Scientist: The target is the [ribosomal protein bS18]-alanine N-acetyltransferase from Bacillota, and the binder is a nanobody. Both are numbered straight along the chain shown.
Target sequence: MRFERLEYKHLSQMAEIEREAFDMPWTENMFIPEVENPSAYYIVGVRGEEVVCYGGFHSVLDEAHVTNIAVKSTDRGKGIGKFLMSELISRAKLKGASVMMLEVRDGNVPAIKLYEGFGFRVVGVRKKYYNNLHDALIMTLDLNEDANGGV
Starting nanobody: QVQLQESGGGLVQPGGSLRLSCAASGFWDSIGIVGWFRQAPGKEREFVAASNTQSGSTNYADSVKGRFTISTDNAKNTVYLQMNSLNSGDTAVYYCAAMNNPRLSFLEEALIRYWGQGTQVTVSS

Computed backbone of the complex, before any changes:
């Protein structure tokens, strides 16, 4: 599997993975602006021409706001999500972010455990008013506190 | 590219009503959450109301709940804000705002992808 930056050629397959992975998927049209967005960073994992996974964030001031992390269902449970999060954290640090933040459903135990393993902590809960979804957990990672082993 | 254009602002007496409109040019499908912020002179910009374009669900700031109603017309790519029982505290520039991500439960200012130019609402006796 090879990792590359987000390009327009990835978007149709990313939208397919979104429909598979999420109750409220991003559409191809929602991804189009992300290709041109200088504040966005995305990494896409490919196997030949097949999109297998992707993840991204928006840089806003000194914060990195995770937008998407997704792995094709046939490739889940292989540590790809952990690799994607590690790469996003590394890039956010290089861009000078002091905190990374994300929103996750309170019922998504595997994702919550993954994020806690990186040192993300719950800092708030937001009530879901959209569809009959669970409340959302707001989790943050302080990027400056992990500098002890830094290069 | 999505562009947002507000209209419907103006001068109104206390207790009156106004309806703001925000038309989106470009693909409505690139918008997950749409809504309104406002900024009074000398104050920070504040959230007013939001609607999720996929579910139609709404959220309001406490200061406007029961007086303001957000709605959408997906066929016209337009969001509306009906403002009733207006008072001097509602005087502000009102901004249309939108985010890509339909999975968030709220319209977060730091994540706004698209902003309108703003429309002035003035409540005066």
């Amino acid at each position: 599997m090879r990792f590359e930056r987000l390009e327009y050629k990835h978007l149709s397959q990313m939208a397919e993975i979104e429909r598979e992975a999420f109750d409220m998927p991003w559409t191809e049209n929602m991804f189009i602006p992300e290709v041109e967005n200088p504040s966005a960073y995305y990494i896409v994992g490919v196997r030949g021409e097949e999109v297998v996974c992707y993840g991204g964030f928006h840089s806003v001031l000194d914060e990195a706001h995770v937008t998407n992390i997704a792995v094709k269902s046939t490739d889940r449970g292989k540590g790809i999500g952990k690799f994607l999060m590690s790469e996003l954290i590394s890039r956010a640090k290089l861009k000078g972010a002091s905190v990374m933040m994300l929103e996750v459903r309170d019922g998504n135990v595997p994702a919550i455990k993954l994020y806690e393993g990186f040192g993300f902590r719950v800092v708030g809960v937001r009530k879901k008013y959209y569809n009959n979804l669970h409340d959302a957990l707001i989790m943050t990672l302080d990027l400056n506190e992990d500098a002890n082993g830094g290069v | 590219q999505v562009q947002l254009q507000e209209s419907g602002g103006g001068l109104v007496q206390p207790g009156g009503s106004l309806r703001l409109s925000c038309a989106a040019s470009g693909f409505w499908d690139s918008i997950g959450i749409v809504g309104w912020f406002r900024q009074a002179p000398g104050k920070e910009r504040e959230f007013v109301a939001a609607s999720n374009t996929q579910s139609g669900s709404t959220n309001y700031a406490d200061s406007v709940k029961g007086r303001f109603t957000i709605s959408t017309d997906n066929a016209k790519n337009t969001v509306y804000l009906q403002m009733n029982s207006l008072n001097s505290g509602d005087t502000a520039v009102y901004y249309c705002a939108a985010m890509n991500n339909p999975r968030l439960s709220f319209l977060e200012e730091a994540l706004i992808r698209y902003w309108g130019q703003g429309t002035q609402v003035t409540v005066s006796s």
Structures and binding effects here are all computed, not measured, so experiments may tell a different story.

Scientist: Take Ser30→Glu in CDR1 plus Asn52→Gly in CDR2. Does the pair favour or disfavour binding?

Colleague: It strongly disfavours binding, by prediction: the model no longer settles on a docked position. In the start, the binder's Ser30 packs against target Asn29, while Asn52 only grazes Met24 and Tyr130. Glutamate is bulkier than serine and charged, which may suit that small contact poorly, but the two changes come together and can't be separated. The start remains the running best.

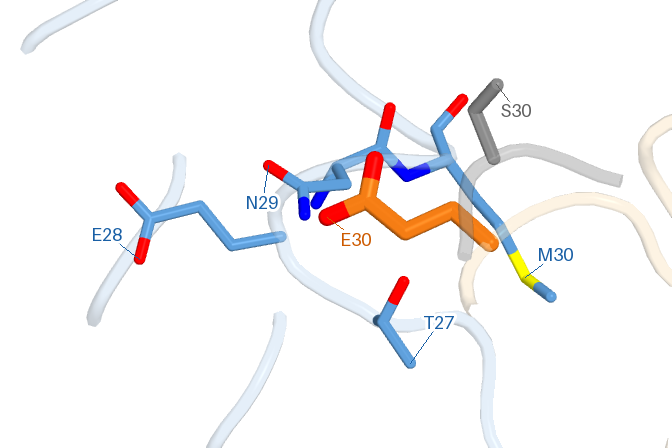
Ser30→Glu laid onto the starting pose, near target Thr27, Glu28, Asn29 and Met30 (old side chain gray, new one orange, target residues blue). Only one of the repeated predictions is pictured each time, with dashes for its possible hydrogen bonds; some don't hold up in repeat predictions, and the text doesn't count them.

Scientist: Next, Asp29→Trp, also in CDR1. Is the complex more or less stable?

Colleague: Far less stable, the model predicts, with no dependable pose. Asp29 packs on target Asn29, and its backbone hydrogen-bonds to Thr27. Tryptophan still has a backbone, so that bond isn't ruled out in principle. The likelier problem is a large, uncharged ring system where a small acidic side chain sat. The start stays.

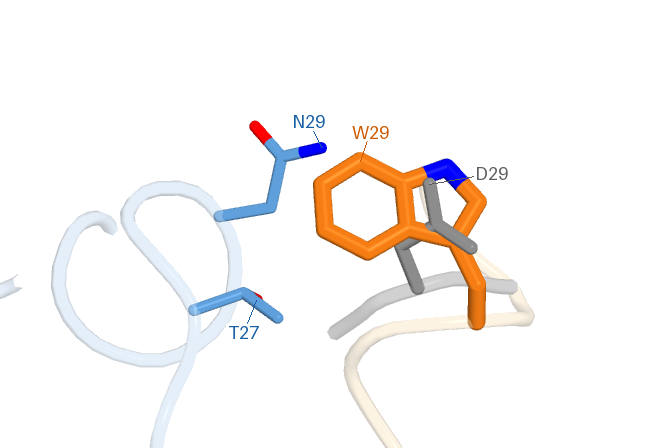
Asp29→Trp laid onto the starting pose, near target Thr27 and Asn29.

Scientist: Tyr114→Leu, at the far end of CDR3. Is it an upgrade?

Colleague: No, a steep downgrade in the predictions, again without a trustworthy pose. The contacts don't explain it, since Tyr114 only brushes target Pro33. Leucine lacks the ring and the hydroxyl, so perhaps the tyrosine helps hold the loop in shape, but that is a guess. We keep the start.

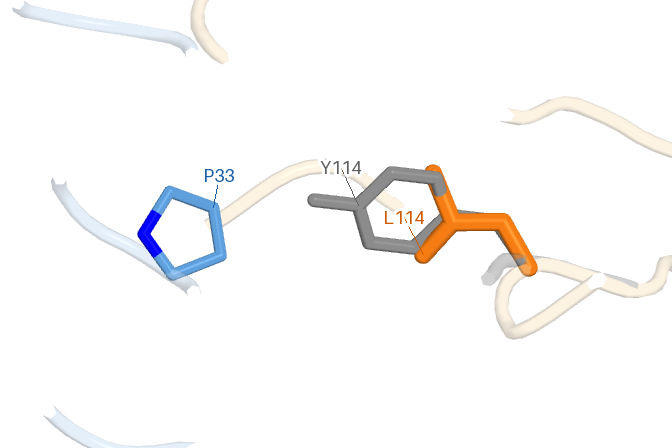
Tyr114→Leu laid onto the starting pose, near target Pro33.

Scientist: Arg103→Asp, in the middle of CDR3. Does this mutant hold onto the target as well as before?

Colleague: No, its predicted hold is far weaker, and the docked pose is lost. Arg103 forms a salt bridge with target Glu18, packs on Phe22 and Met24, and hydrogen-bonds to Met24's backbone. Its own backbone also bonds to Lys128. Aspartate is shorter and carries the opposite charge, so it would probably repel Glu18 instead of pairing with it. The start stands.

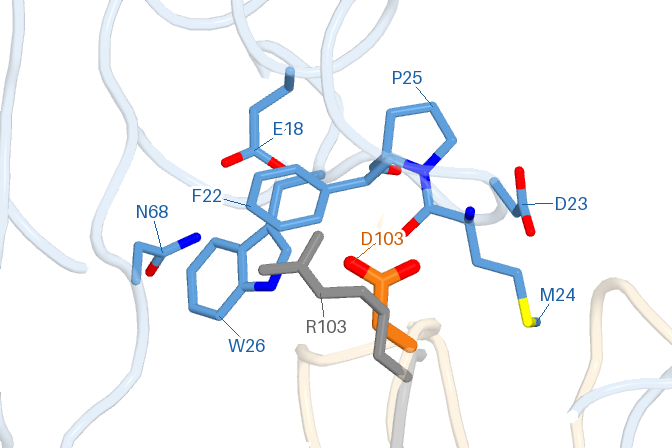
Arg103→Asp laid onto the starting pose, near target Glu18, Phe22, Met24 and Asn68.

Scientist: Asn101→Glu plus Arg113→Leu, both in CDR3. Do they favour binding or disfavour it?

Colleague: They disfavour it heavily, according to the model, which finds no reliable pose. Asn101 hydrogen-bonds to target Trp26 and packs on it; Arg113 packs on Asn37. One change adds a negative charge beside Trp26, and the other swaps a charged side chain for a greasy one next to a polar residue. Either could hurt, and nothing here says which does. The start is still the running best.

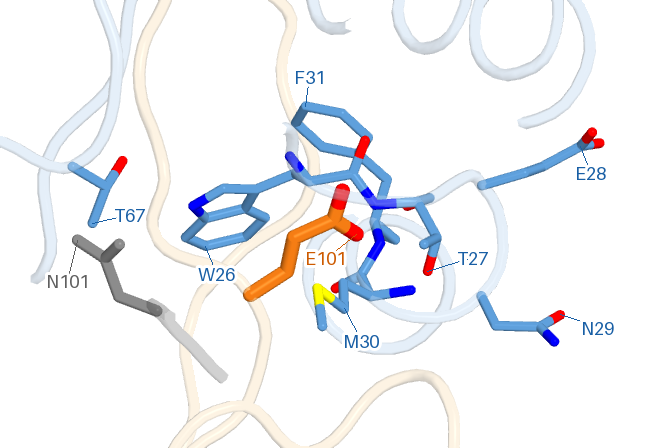
Asn101→Glu laid onto the starting pose, near target Trp26, Asn29, Met30 and Thr67.

Scientist: Asn100→Arg, one position earlier in CDR3. How does it affect binding?

Colleague: It is predicted to disfavour binding by a wide margin, and the pose falls apart. Asn100 packs on target Trp26 and hydrogen-bonds to both Met30's backbone and Glu34. A positive charge near Glu34 sounds attractive, but arginine is much longer than asparagine and may not fit the same space. The change is dropped.

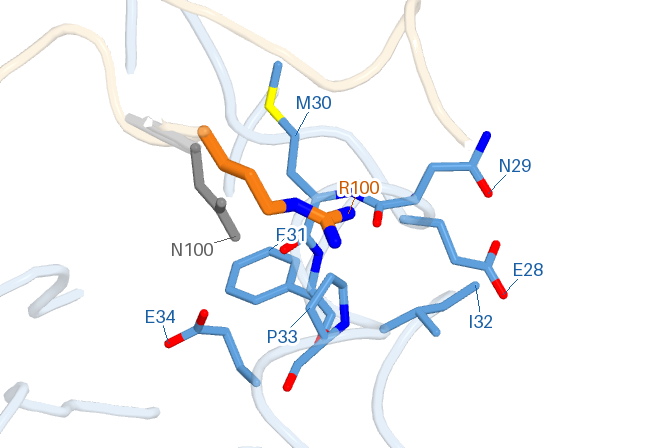
Asn100→Arg laid onto the starting pose, near target Asn29, Met30, Pro33 and Glu34.

Scientist: Ser51→Pro, in CDR2. More stable or less?

Colleague: Much less stable, as modelled, and no firm pose survives. Ser51 has no steady contact with the target, so the interface gives no direct reason. Proline restricts the backbone, so it may disturb the shape of CDR2. The start carries on.

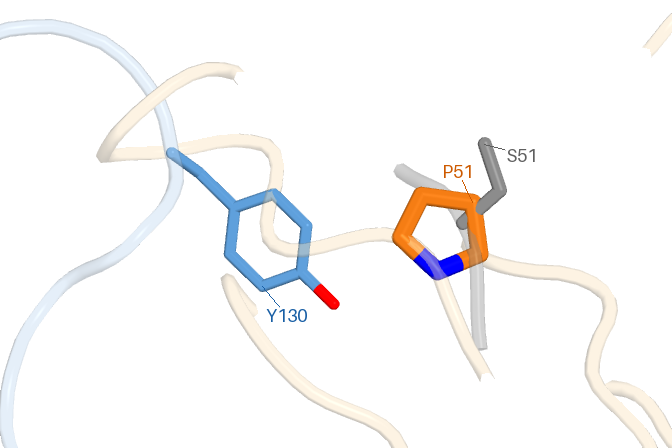
Ser51→Pro laid onto the starting pose, near target Tyr130.

Scientist: Glu108→Arg, a charge reversal in CDR3. Is that an upgrade?

Colleague: Yes, a large one by prediction. Glu108 forms a salt bridge with target Arg126; Arg108 forms one with Glu103 instead. Trading one salt bridge for another doesn't obviously explain so big a gain, but other contacts appear too. The binder's Arg103 now hydrogen-bonds to Asn68, and its backbone to Tyr130, while Leu111 packs on Thr67. Perhaps the loop settles better overall. This mutant becomes the running best, so Arg108 is carried forward.

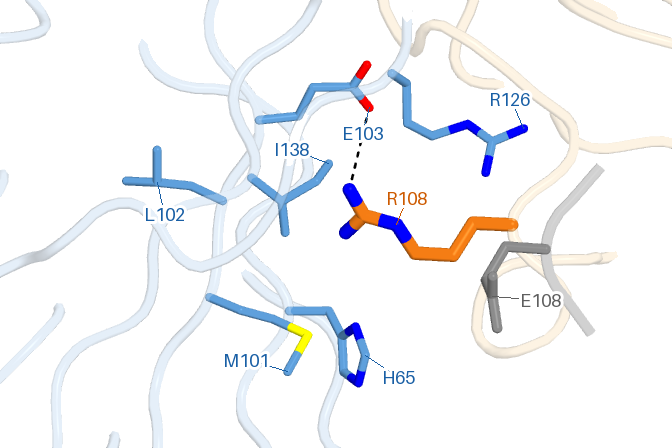
Glu108→Arg, near target His65, Glu103, Arg126 and Ile138.

Scientist: On that background, Phe106→Gln plus Arg113→Glu, both in CDR3. Does the mutant hold on as well?

Colleague: No, the model expects a far weaker hold. Phe106 packs on target Arg126, and glutamine hardly reaches it. Arg113 only skims Pro33 in the running best, but Glu113 sits close to Glu34, where like charges should repel. Arg103's bond to Asn68 and Leu111's packing on Thr67 also go. The blame can't be divided between the two changes, and neither is kept.

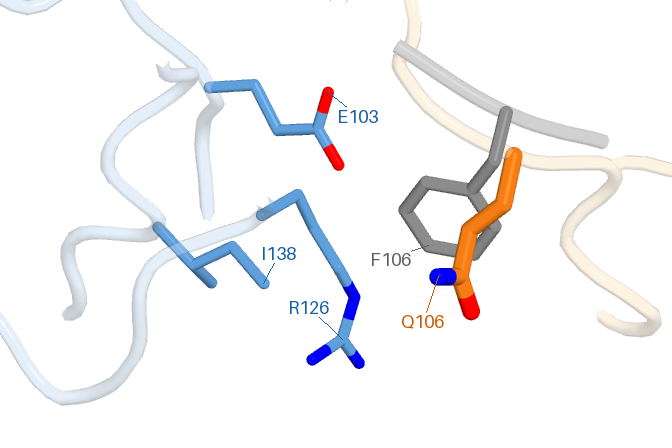
Phe106→Gln, near target Glu103, Arg126 and Ile138.

Scientist: Pro102→Val plus Ser105→Ile, in the same loop. Favoured or disfavoured?

Colleague: Strongly disfavoured, in the predictions. Pro102 packs on target Met24, Trp26 and Met30; valine keeps the two methionines but loses Trp26. Ser105 hydrogen-bonds to Glu103 through both side chain and backbone and packs on Tyr129, whereas isoleucine only packs on Ala136. Isoleucine's side chain can't hydrogen-bond, which probably matters, though the pair is tested only together. Arg108 gains packing on Glu103, but Arg103 loses Asn68. The running best is unchanged.

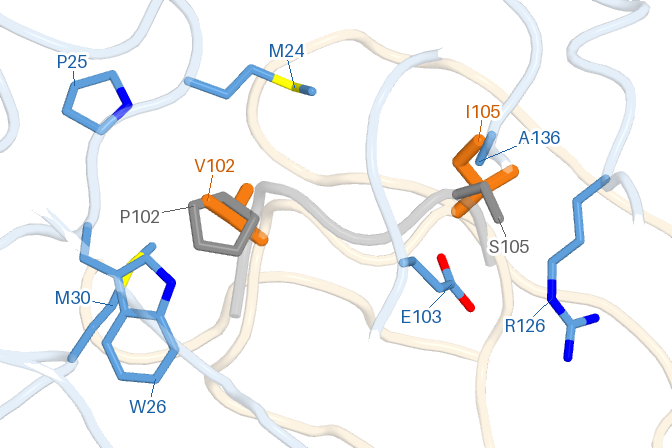
Pro102→Val and Ser105→Ile, near target Met24, Trp26, Met30, Glu103 and Ala136.

Scientist: Ser55→Asp, in CDR2. What does it do for binding?

Colleague: Neither favours nor disfavours it, as far as the model can tell. Serine and aspartate alike lie at the edge, only lightly touching target Met24 and Asn131, so there is little for the new charge to change. With no clear gain, the running best keeps Ser55.

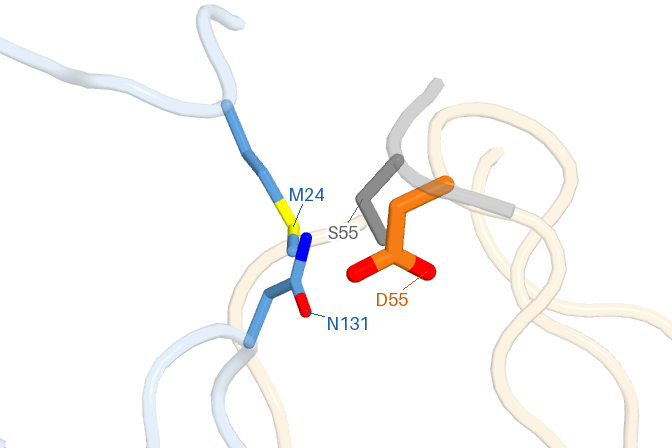
Ser55→Asp, near target Met24 and Asn131.

Scientist: Pro102→His plus Leu104→Pro, back in CDR3. Is the complex more or less stable?

Colleague: Far less stable, by prediction, and the model can't place the binder with any certainty. Pro102 covers target Met24, Trp26 and Met30, and Leu104 packs on Glu103. Moving a proline within the loop probably alters its shape, but the two changes can't be told apart. Both are discarded.

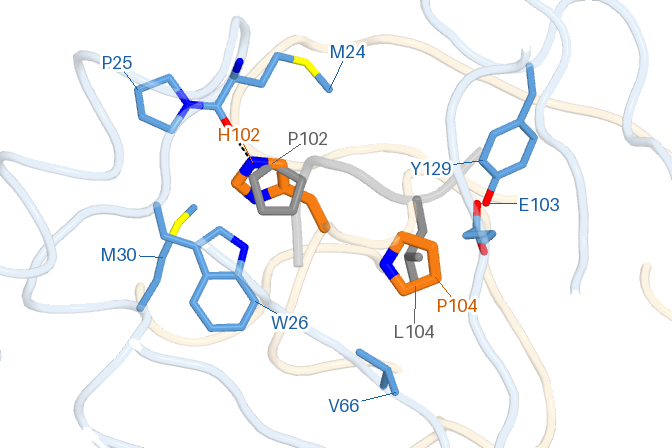
Pro102→His and Leu104→Pro, near target Met24, Trp26, Met30 and Glu103.

Scientist: Ile31→Met, in CDR1. An upgrade?

Colleague: No, a predicted downgrade, though not among the severe ones. Either side chain only just meets target Met30. Elsewhere Arg108 gains a hydrogen bond to His65 and Arg113 packs on Asn37, while Arg103's backbone loses Tyr130. That mixed picture doesn't really explain the result. Ile31 stays.

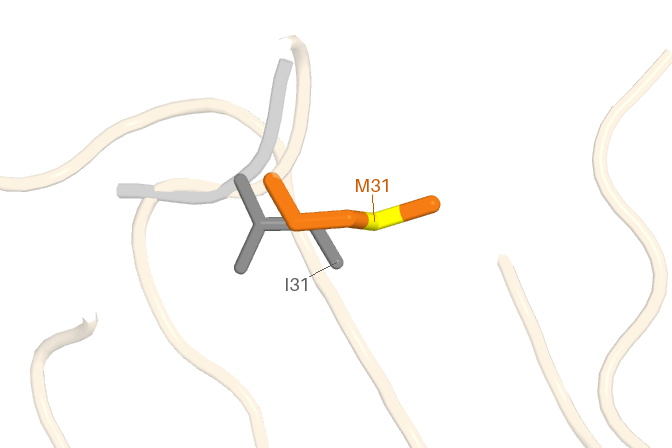
Ile31→Met, with no target residue close enough to be drawn.

Scientist: Arg108→Asp, putting an acid back at that position. Does it hold on as well as the running best?

Colleague: No, the computed hold is far poorer. Asp108 pairs with target Arg126 and hydrogen-bonds to Tyr129, but it also sits near Glu103, a like charge where Arg108 had a salt bridge. That repulsion is the likely cost. Phe27 and Ser30 pick up packing on Ile32 and Pro33, yet Asn100 loses Met30, Arg103 loses Asn68 and Ser105 loses its side-chain bond to Glu103. Arg108 is retained.

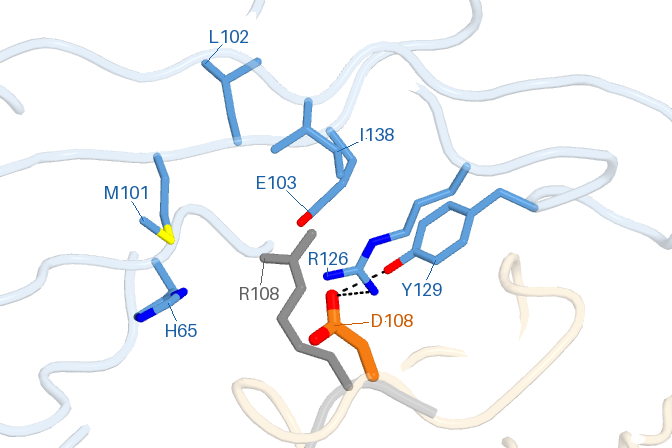
Arg108→Asp, near target His65, Glu103, Arg126 and Tyr129.

Scientist: Ser105→Gly, on its own this time. Does it favour binding?

Colleague: It disfavours it, the model suggests, to a moderate degree. Ser105's two hydrogen bonds to target Glu103 disappear, and only a faint touch on Tyr129 remains. Glycine has no side chain to bond with and is more flexible, which may be why. Phe106 gains packing on Tyr129 and Arg108 a bond to His65, without making up the loss. The serine is kept.

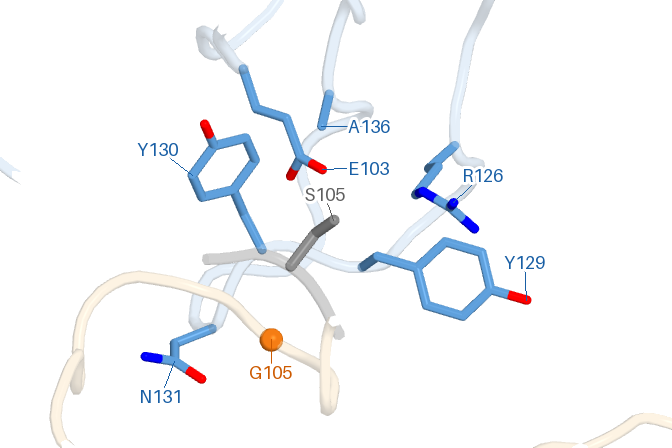
Ser105→Gly, near target Glu103, Arg126, Tyr129 and Ala136.

Scientist: Ser55→Asp again, now with Arg113→Tyr near the end of CDR3. How does the pair affect binding?

Colleague: It favours binding strongly, by prediction. Asp55 still does little more than graze Met24 and Asn131. Arg113 barely meets target Pro33, but Tyr113 packs on Pro33, Glu34, Asn37 and His58 and hydrogen-bonds to the last three. Ser105 also gains a bond to Arg126. Since Ser55→Asp alone makes about no difference on this same background, most of the gain probably belongs to tyrosine, whose ring can pack while its hydroxyl bonds. Both changes are carried forward.

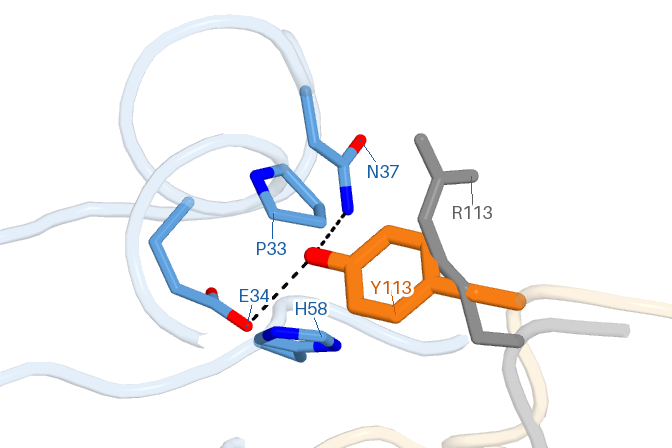
Arg113→Tyr, near target Pro33, Glu34, Asn37 and His58.

Scientist: Which design ends up best overall?

Colleague: That last mutant, which carries Ser55→Asp, Glu108→Arg and Arg113→Tyr. It is predicted to bind far better than the start.
Final nanobody: QVQLQESGGGLVQPGGSLRLSCAASGFWDSIGIVGWFRQAPGKEREFVAASNTQDGSTNYADSVKGRFTISTDNAKNTVYLQMNSLNSGDTAVYYCAAMNNPRLSFLREALIYYWGQGTQVTVSS

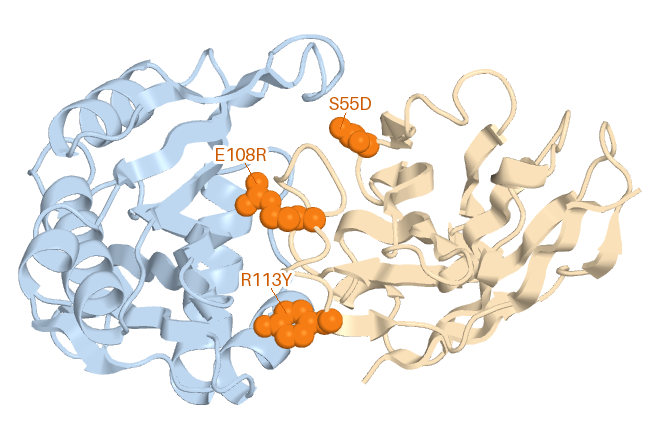
The whole final complex, with the target pale blue, the binder pale orange and the side chains that differ from the start shown as orange spheres.

Scientist: So what does this target want from a binder?

Colleague: The predictions favor a CDR3 that does most of the work. Position 103 wants a long, positive side chain for target Glu18, and 108 wants a positive one for Glu103; both acids tried at 108 do worse than arginine. Position 113 favors tyrosine, which can pack and hydrogen-bond around Glu34, Asn37 and His58. At 100, a compact polar asparagine beats arginine, and at 105, serine beats glycine.

The evidence is softer where changes came in pairs. It leans towards keeping Asn101 and Pro102 around Trp26, and an aromatic at 106 against Arg126. In CDR1, Asp29 is best left alone, and Ile31 probably is too. Ser51 and Tyr114 matter more than their contacts suggest, while position 55 tolerates serine or aspartate.

Above all, avoid putting acids beside the target's Glu18, Glu34 or Glu103, and be wary of adding or moving prolines in the loops.